Ranking minibinder variants against a DUF3846 domain-containing protein

The target was a DUF3846 domain-containing protein: MAFSEETARLIFMNELEVDIMKQIKVLRIKAHCYPEIVRIPLSLDSLQKEVSGPIQATYPWDDPVAMICNEEGKLLGCSMDNFNRTLLSDDGTPIDVIAGTFLIVGLTEDDFGSLSPELLEKYEKLFHRPEKFWVEVDASGQSHLKIDYCEPEEQ

The first parent sequence was this minibinder: MLYPLDFPLPFDPDDPEIFEGMLLLAGILAALAMEDDINDASRERRQASFERFLERLRERFPGTDEERRRFLARFEEALEELRRRR

The two are predicted to dock like this:
Amino acid sequence: MAFSEETARLIFMNELEVDIMKQIKVLRIKAHCYPEIVRIPLSLDSLQKEVSGPIQATYPWDDPVAMICNEEGKLLGCSMDNFNRTLLSDDGTPIDVIAGTFLIVGLTEDDFGSLSPELLEKYEKLFHRPEKFWVEVDASGQSHLKIDYCEPEEQ
Amino acid sequence: MLYPLDFPLPFDPDDPEIFEGMLLLAGILAALAMEDDINDASRERRQASFERFLERLRERFPGTDEERRRFLARFEEALEELRRRR
Repeated sequence: MAFSEETARLIFMNELEVDIMKQIKVLRIKAHCYPEIVRIPLSLDSLQKEVSGPIQATYPWDDPVAMICNEEGKLLGCSMDNFNRTLLSDDGTPIDVIAGTFLIVGLTEDDFGSLSPELLEKYEKLFHRPEKFWVEVDASGQSHLKIDYCEPEEQ
Repeated sequence: MLYPLDFPLPFDPDDPEIFEGMLLLAGILAALAMEDDINDASRERRQASFERFLERLRERFPGTDEERRRFLARFEEALEELRRRR
């Protein structure tokens, strides 16, 4: 027994609407991987899926970009393997640690948007090399956090 | 700065009374906040990041209120000790 004609039409229309949903071109940065240029739907649901939870937007740079991360990524289920990148200031000194997958997205007057080719290049370069985080204990018994570049993991 | 980066942690990451992931992240942000540098703007941003983390921790601690108070108290003790060493 086939679908009703109306049901089939509604399914097709829903699929077409998803296909024409506004897409934005952004950077996706996973722990231990090179950044990826991806196109994603501009929606809260899409952003939340990318970072695996409720989103937090921060604006650490003067460029028209936002950093999108999991609002709870630093607090819940966090392990050292989930530490992703060091956030550096303009002078190259560390100011924060980012946990979990995060995105760099563009800003428009009204909403998030695509990154320009120039901004894609800038932030891909900034976050190009994956990082690893570990703890060492020195001869005096003092624990130290160590951060270095690492080889990317398999996709 | 040049990698590798190296920061003293303000407490023992193996302390069994502290949530593992939260302890490590708190220690990382505290170490960044206490790092001496030449640039006052960079220091302010690191301190702001640390304060934002503390604010969120107070709001969204994943344990009981008593566990939250114990964690924060132990964390503040560790920070005080680290400051005394410097």

Nothing was measured at the bench; all structures and outcomes were computed predictions.

The first mutant had glutamate in place of binder Leu5 and valine in place of Pro62. Leu5 had paired its strand backbone with target Ile147, while Pro62, in a loop, grazed target Leu75. Under these replacements, predicted affinity moved sharply downward. No reliable pose emerged; a charge beside the nonpolar isoleucine may have been costly, but the two changes were not separated.

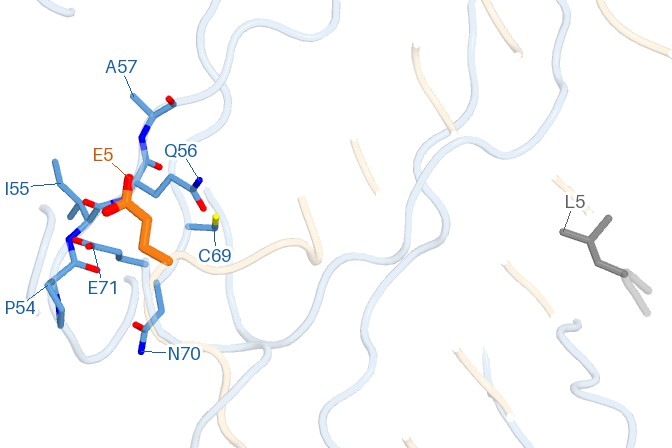
Glutamate (orange) in place of Leu5 (gray), overlaid on the parent's pose, with target Gln56, Asn70 and Glu71 (blue). Only one of the repeated predictions is pictured each time, with dashes for its possible hydrogen bonds; some don't hold up in repeat predictions, and the text doesn't count them.

The next mutant had glutamine in place of Phe7, a backbone partner of target Leu145, and tryptophan in place of Arg60, which had formed a salt bridge with target Glu72. Its predicted engagement with the target faded markedly. Its position was uncertain, and losing either the strand's aromatic ring or the charge pair could have been responsible.

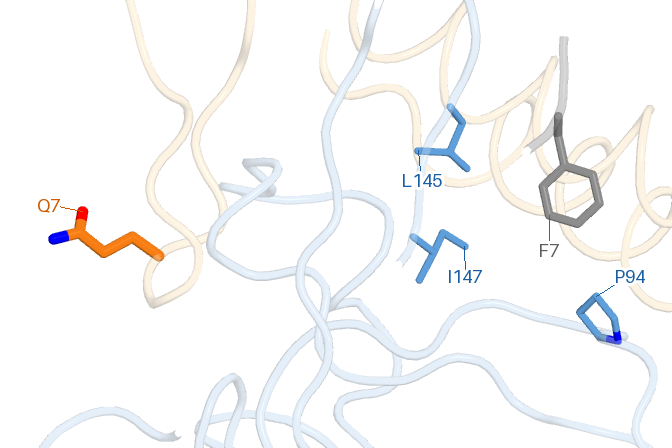
Glutamine in place of Phe7, overlaid near target Pro94, Leu145 and Ile147.

Proline was put in place of Tyr3, a strand residue that had hydrogen-bonded to target Glu131 and lain against Ile147, Asp148 and Tyr149. This replacement strongly disfavored predicted binding. No dependable complex resulted, perhaps because proline lacks both tyrosine's large ring and a backbone NH for strand pairing.

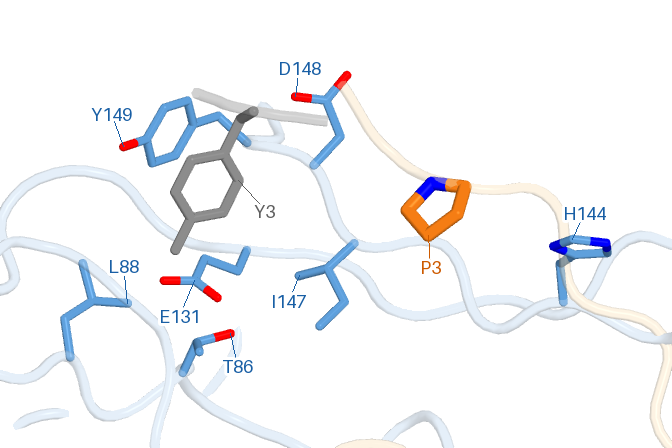
Proline in place of Tyr3, overlaid near target Glu131, Ile147 and Tyr149.

Phenylalanine went in place of Asp6, which had reached from the strand to hydrogen-bond with target His144 and form a salt bridge with Lys146. Engineered into the parent sequence, it greatly loosened modelled binding. The pose was unresolved, plausibly because a nonpolar ring could supply neither interaction.

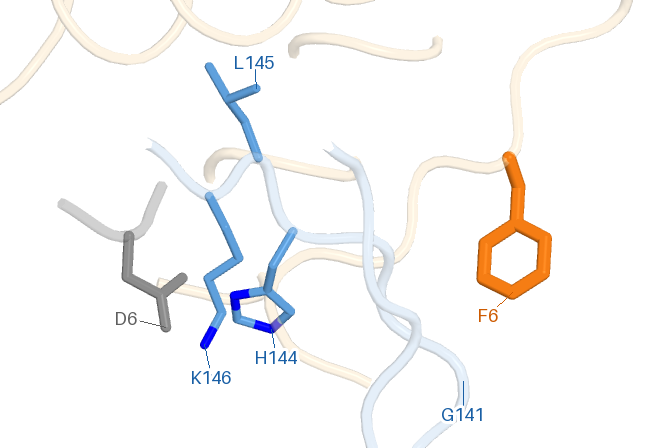
Phenylalanine in place of Asp6, overlaid near target His144 and Lys146.

Another mutant had phenylalanine in place of Leu9, a loop residue nestled against target Val135, Ser143, His144 and Leu145. Under this replacement, computed affinity fell steeply. The binder could not be placed reliably; the ring may have been too bulky for the loop's position in this parent.

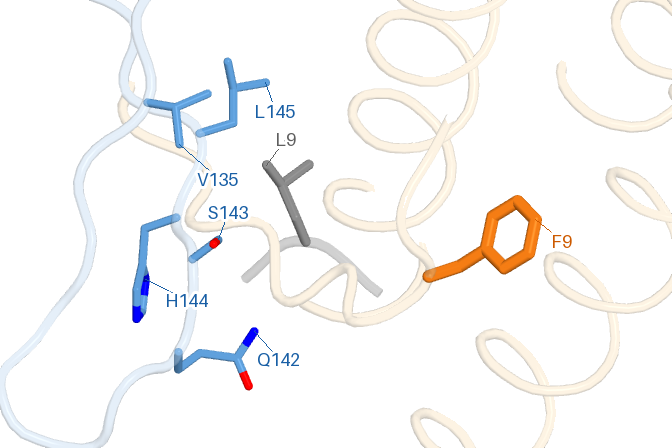
Phenylalanine in place of Leu9, overlaid near target Val135, Ser143 and Leu145.

Asparagine was then tried in place of Asp6, the partner of target His144 and Lys146. This mutant's predicted engagement faded severely, leaving no trustworthy pose. Asparagine is nearly aspartate's shape but neutral, so both replacements here suggested that the negative charge mattered.

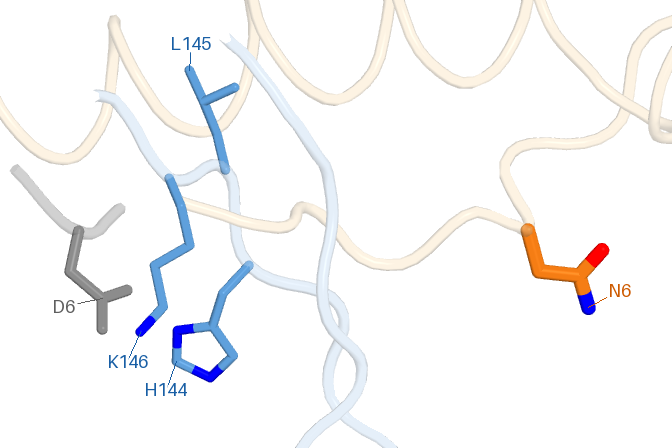
Asparagine in place of Asp6, overlaid near target His144 and Lys146.

In the binder's first helix, methionine went in place of Leu25 and phenylalanine in place of Leu32. Leu25 had touched target Lys74, Phe83 and Val97, and Leu32 target Pro94 and Asp96. The pair strongly favored predicted binding, and this mutant became the parent sequence. Met25 kept the same neighbors, while Phe32 added target Thr86, Ile95 and Val97. The ring probably covered that surface more fully, although methionine may also have contributed.

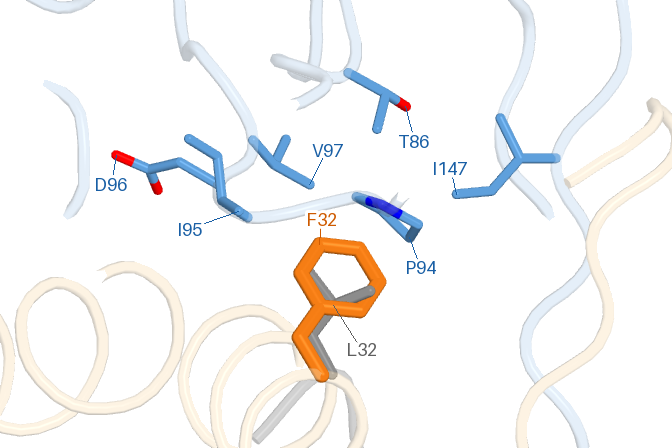
Phenylalanine in place of Leu32, with target Thr86, Pro94, Ile95 and Val97.

In the same helix, glutamine went in place of Met22, which had rested on target Leu75, and aspartate in place of Phe32, which had covered target Thr86 and Pro94 through Val97. Built into the new parent, these greatly loosened predicted binding. No clear pose remained. Both reduced nonpolar surface, and the aspartate may have repelled target Asp96.

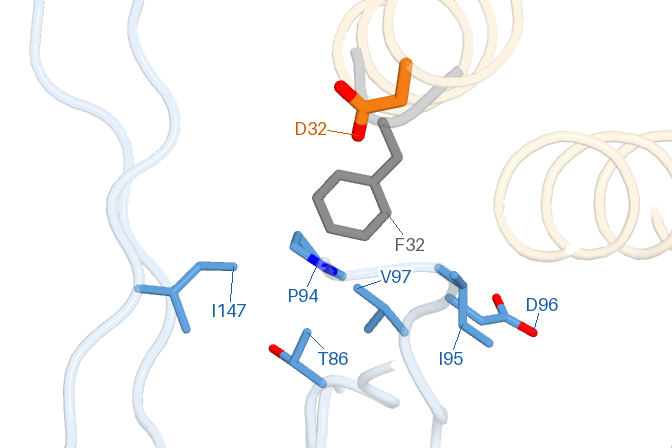
Aspartate in place of Phe32, overlaid near target Pro94, Asp96 and Val97.

The following mutant had phenylalanine in place of Tyr3, hydrogen-bonded to target Glu131, and glutamine in place of Arg45, which had touched target Ile95 and bonded to the backbone of target Pro60. Under these replacements, expected affinity dropped sharply. The pose was uncertain; the missing hydroxyl, glutamine's shorter reach, or both might have cost hydrogen bonds.

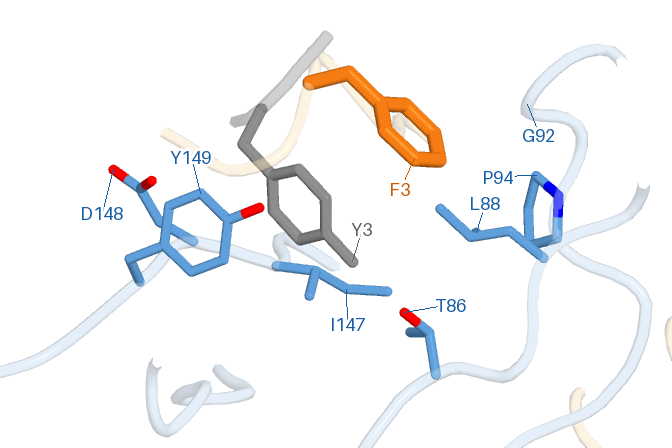
Phenylalanine in place of Tyr3, with target Pro94, Ile147 and Tyr149.

In the binder's second helix, tyrosine went in place of Ser49, which had bonded to the backbone of target Ile95 and touched Asp96. The mutant's modelled engagement faded greatly. No convincing pose was found, and the ring likely crowded a close approach that suited serine.

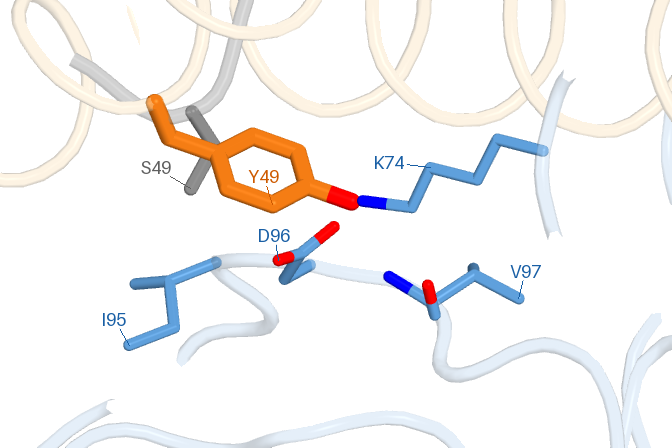
Tyrosine in place of Ser49, overlaid near target Lys74, Ile95 and Asp96.

Arginine in place of Met22, the neighbor of target Leu75, was combined with tyrosine in place of Arg60, the charge partner of target Glu72. Together they strongly disfavored predicted binding. Arg22 found no lasting contact, and Tyr60 only brushed target Glu72 and Leu75. The lost packing, the lost salt bridge, or both could account for this.

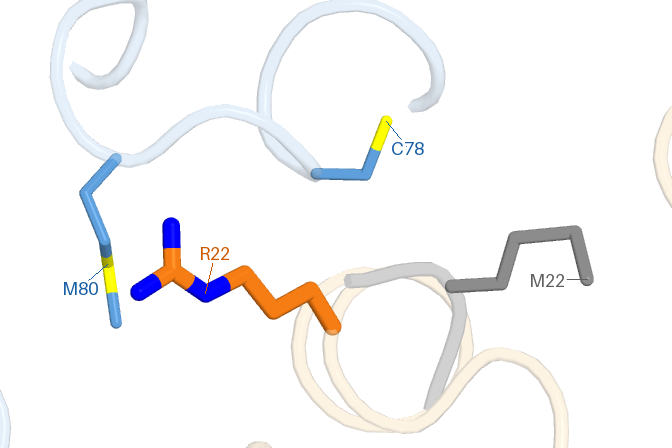
Arginine in place of Met22, with the parent overlaid, near target Cys78 and Met80.

Proline in place of Tyr3 was next paired with leucine in place of Phe32. The tyrosine had contacted target Glu131 and Ile147 through Tyr149, and the phenylalanine target Thr86 and Pro94 through Val97. Introduced into the parent sequence, the pair loosened computed binding. Pro3 made no persistent contact and Leu32 reached only target Pro94 and Ile95. New contacts from binder Leu2 to target Glu131 and Tyr149 apparently did not compensate.

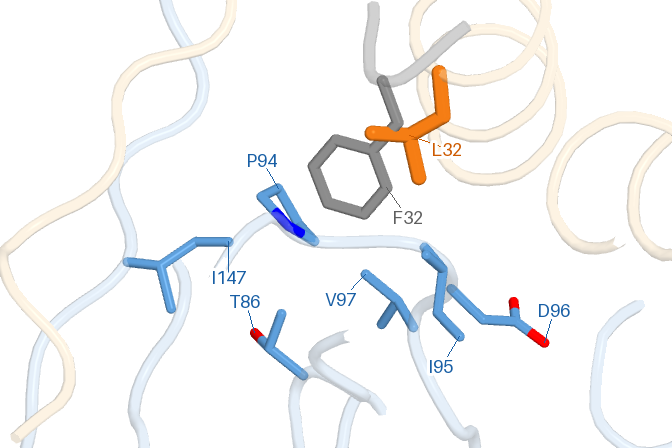
Leucine in place of Phe32, with target Thr86, Pro94, Ile95 and Val97.

Aspartate went in place of Pro4, a strand residue that had leaned on target Asp148. Under this replacement, predicted affinity moved upward, and the mutant became the parent sequence. Asp4 hydrogen-bonded to target His144 and formed a salt bridge with Lys146, the original partners of binder Asp6, while binder Met1 moved from target Pro94 to Asp148. The strand seemed to have slid by two residues, perhaps helped by the new charge and the backbone NH that proline had lacked.

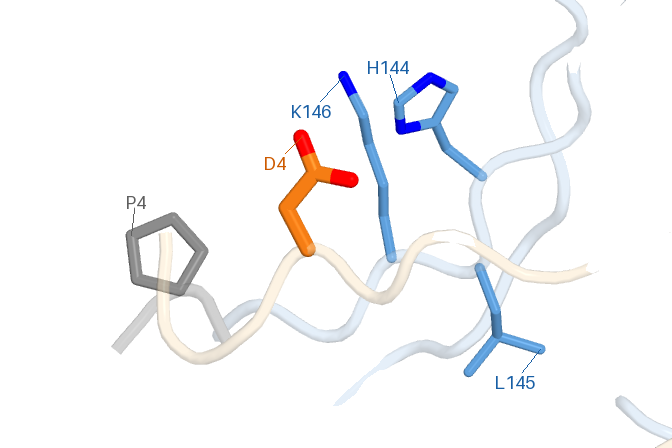
Aspartate in place of Pro4, with the parent overlaid, near target His144 and Lys146.

The next mutant had tyrosine in place of Met22, beside target Leu75, and valine in place of Phe32, which lay across target Pro94 through Val97. Its predicted engagement faded markedly. Tyr22 rested on target Cys78, while Val32 merely skimmed target Pro94 and Ile95. Valine was probably too short for this patch, though the tyrosine may have shared the blame.

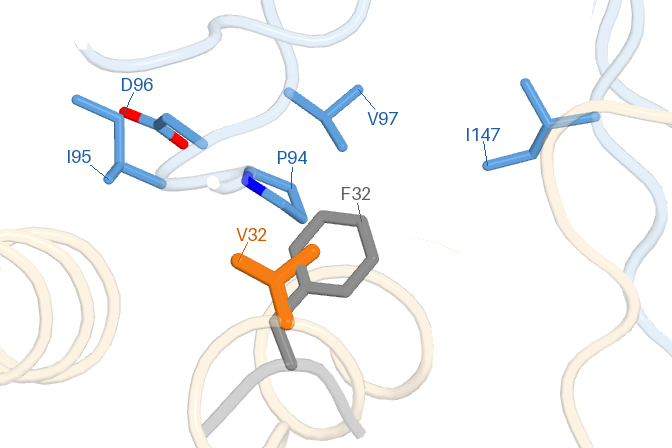
Valine in place of Phe32, with target Pro94, Ile95 and Val97.

Proline in place of Tyr3 was also combined with alanine in place of Arg46. Tyr3 now touched target Pro94 and paired its backbone with target Ile147; Arg46, in the second helix, lay along target Thr93, Pro94 and Ile95. These replacements strongly disfavored modelled binding. The binder shifted, Pro3 kept only target Pro94, and Ala46 had no stable partner. Binder Leu2 also lost its backbone bond to target Ile147, consistent with proline disrupting the strand, though alanine's part was not isolated.

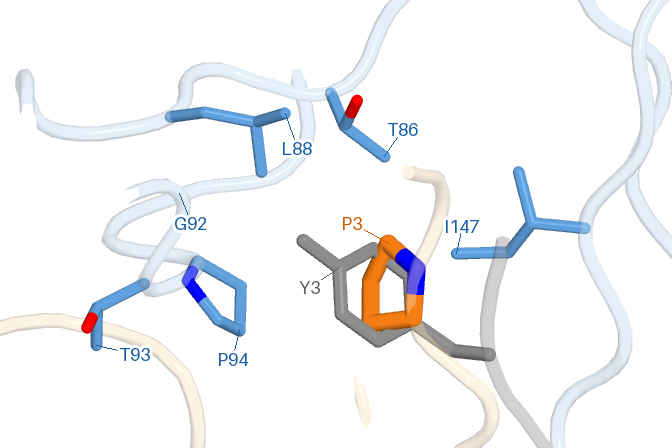
Proline in place of Tyr3, with target Pro94 and Ile147.

In the binder's third helix, glutamine went in place of Arg85, which had touched target Gln142. Engineered into the parent sequence, it roughly preserved predicted binding and was not kept. Gln85 made no consistent contact, suggesting that the original one was dispensable.

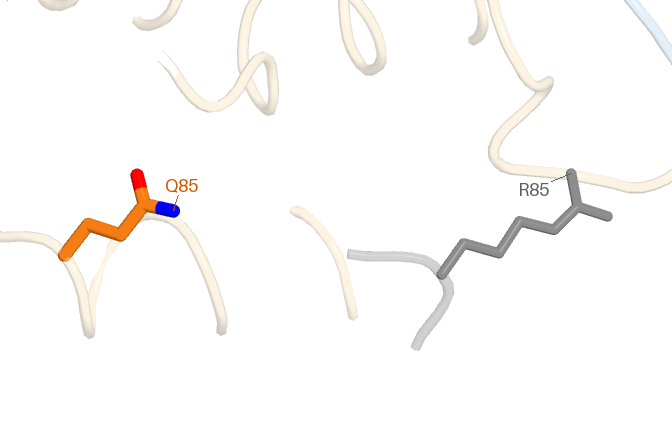
Glutamine in place of Arg85, with the parent overlaid and no target residue near enough to draw.

Glutamine was put in place of Leu9, which by now only grazed target Ser143. Under this replacement, computed affinity hardly moved, and the parent was retained. Gln9 grazed the same residue. The loop had apparently left its earlier snug position, which could explain why it tolerated glutamine now but not phenylalanine before.

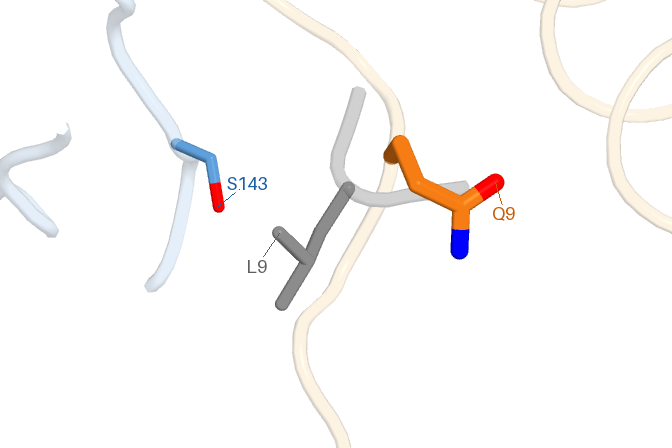
Glutamine in place of Leu9, with target Ser143.

Alanine in place of Arg46, which had lain along target Thr93 through Ile95, was paired with glycine in place of Phe61, which had no regular target contact. This mutant's predicted engagement intensified, and both replacements were kept. Ala46 touched target Ile95, Gly61 brushed target Leu75, and binder Ile38 and Ser42 gained contacts with target Thr93 and Ser89, respectively. Smaller residues may have let the second helix settle closer, but neither could be credited alone.

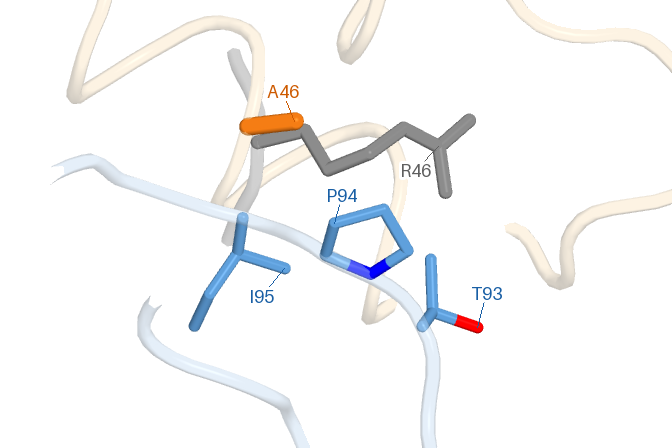
Alanine in place of Arg46, with target Thr93, Pro94 and Ile95.

That mutant, carrying Asp4, Met25, Phe32, Ala46 and Gly61, ranked best overall and far above the start: MLYDLDFPLPFDPDDPEIFEGMLLMAGILAAFAMEDDINDASRERAQASFERFLERLRERGPGTDEERRRFLARFEEALEELRRRR

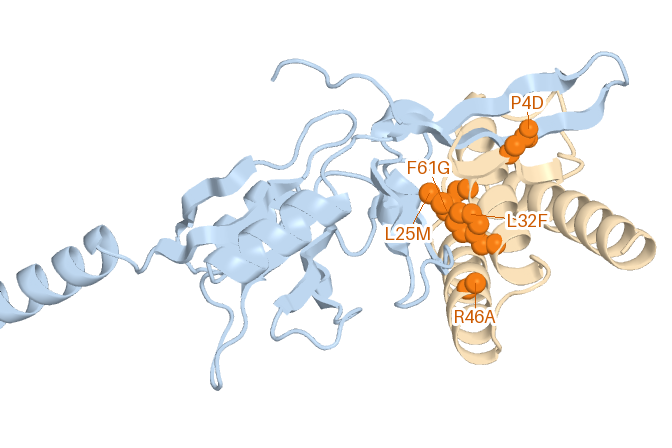
The final complex, with the target pale blue, the binder pale orange and side chains differing from the start as orange spheres.

The predictions favored a binder strand paired with target Leu145 and Ile147, with tyrosine at position 3 and an aspartate facing target His144 and Lys146, ultimately at position 4. In the first helix they favored nonpolar residues: Leu24 and Met25 against target Phe83, Ile28 against target Leu145, and a broad ring at position 32 over target Pro94 through Val97. In the second helix, the preferred design had small residues at 46 and 49 beside target Ile95, Arg45 reaching the backbone of target Pro60, and Arg60 paired with target Glu72.

The predictions disfavored proline at binder position 3, neutralizing the aspartate facing target Lys146, and bulk at 49, or at 9 while that loop was packed. Mutants that shrank Phe32 or replaced Met22, Arg45 or Arg60 also ranked lower, although each carried two replacements. Positions 9 and 85, once at the margin of the interface, accepted glutamine with little predicted effect.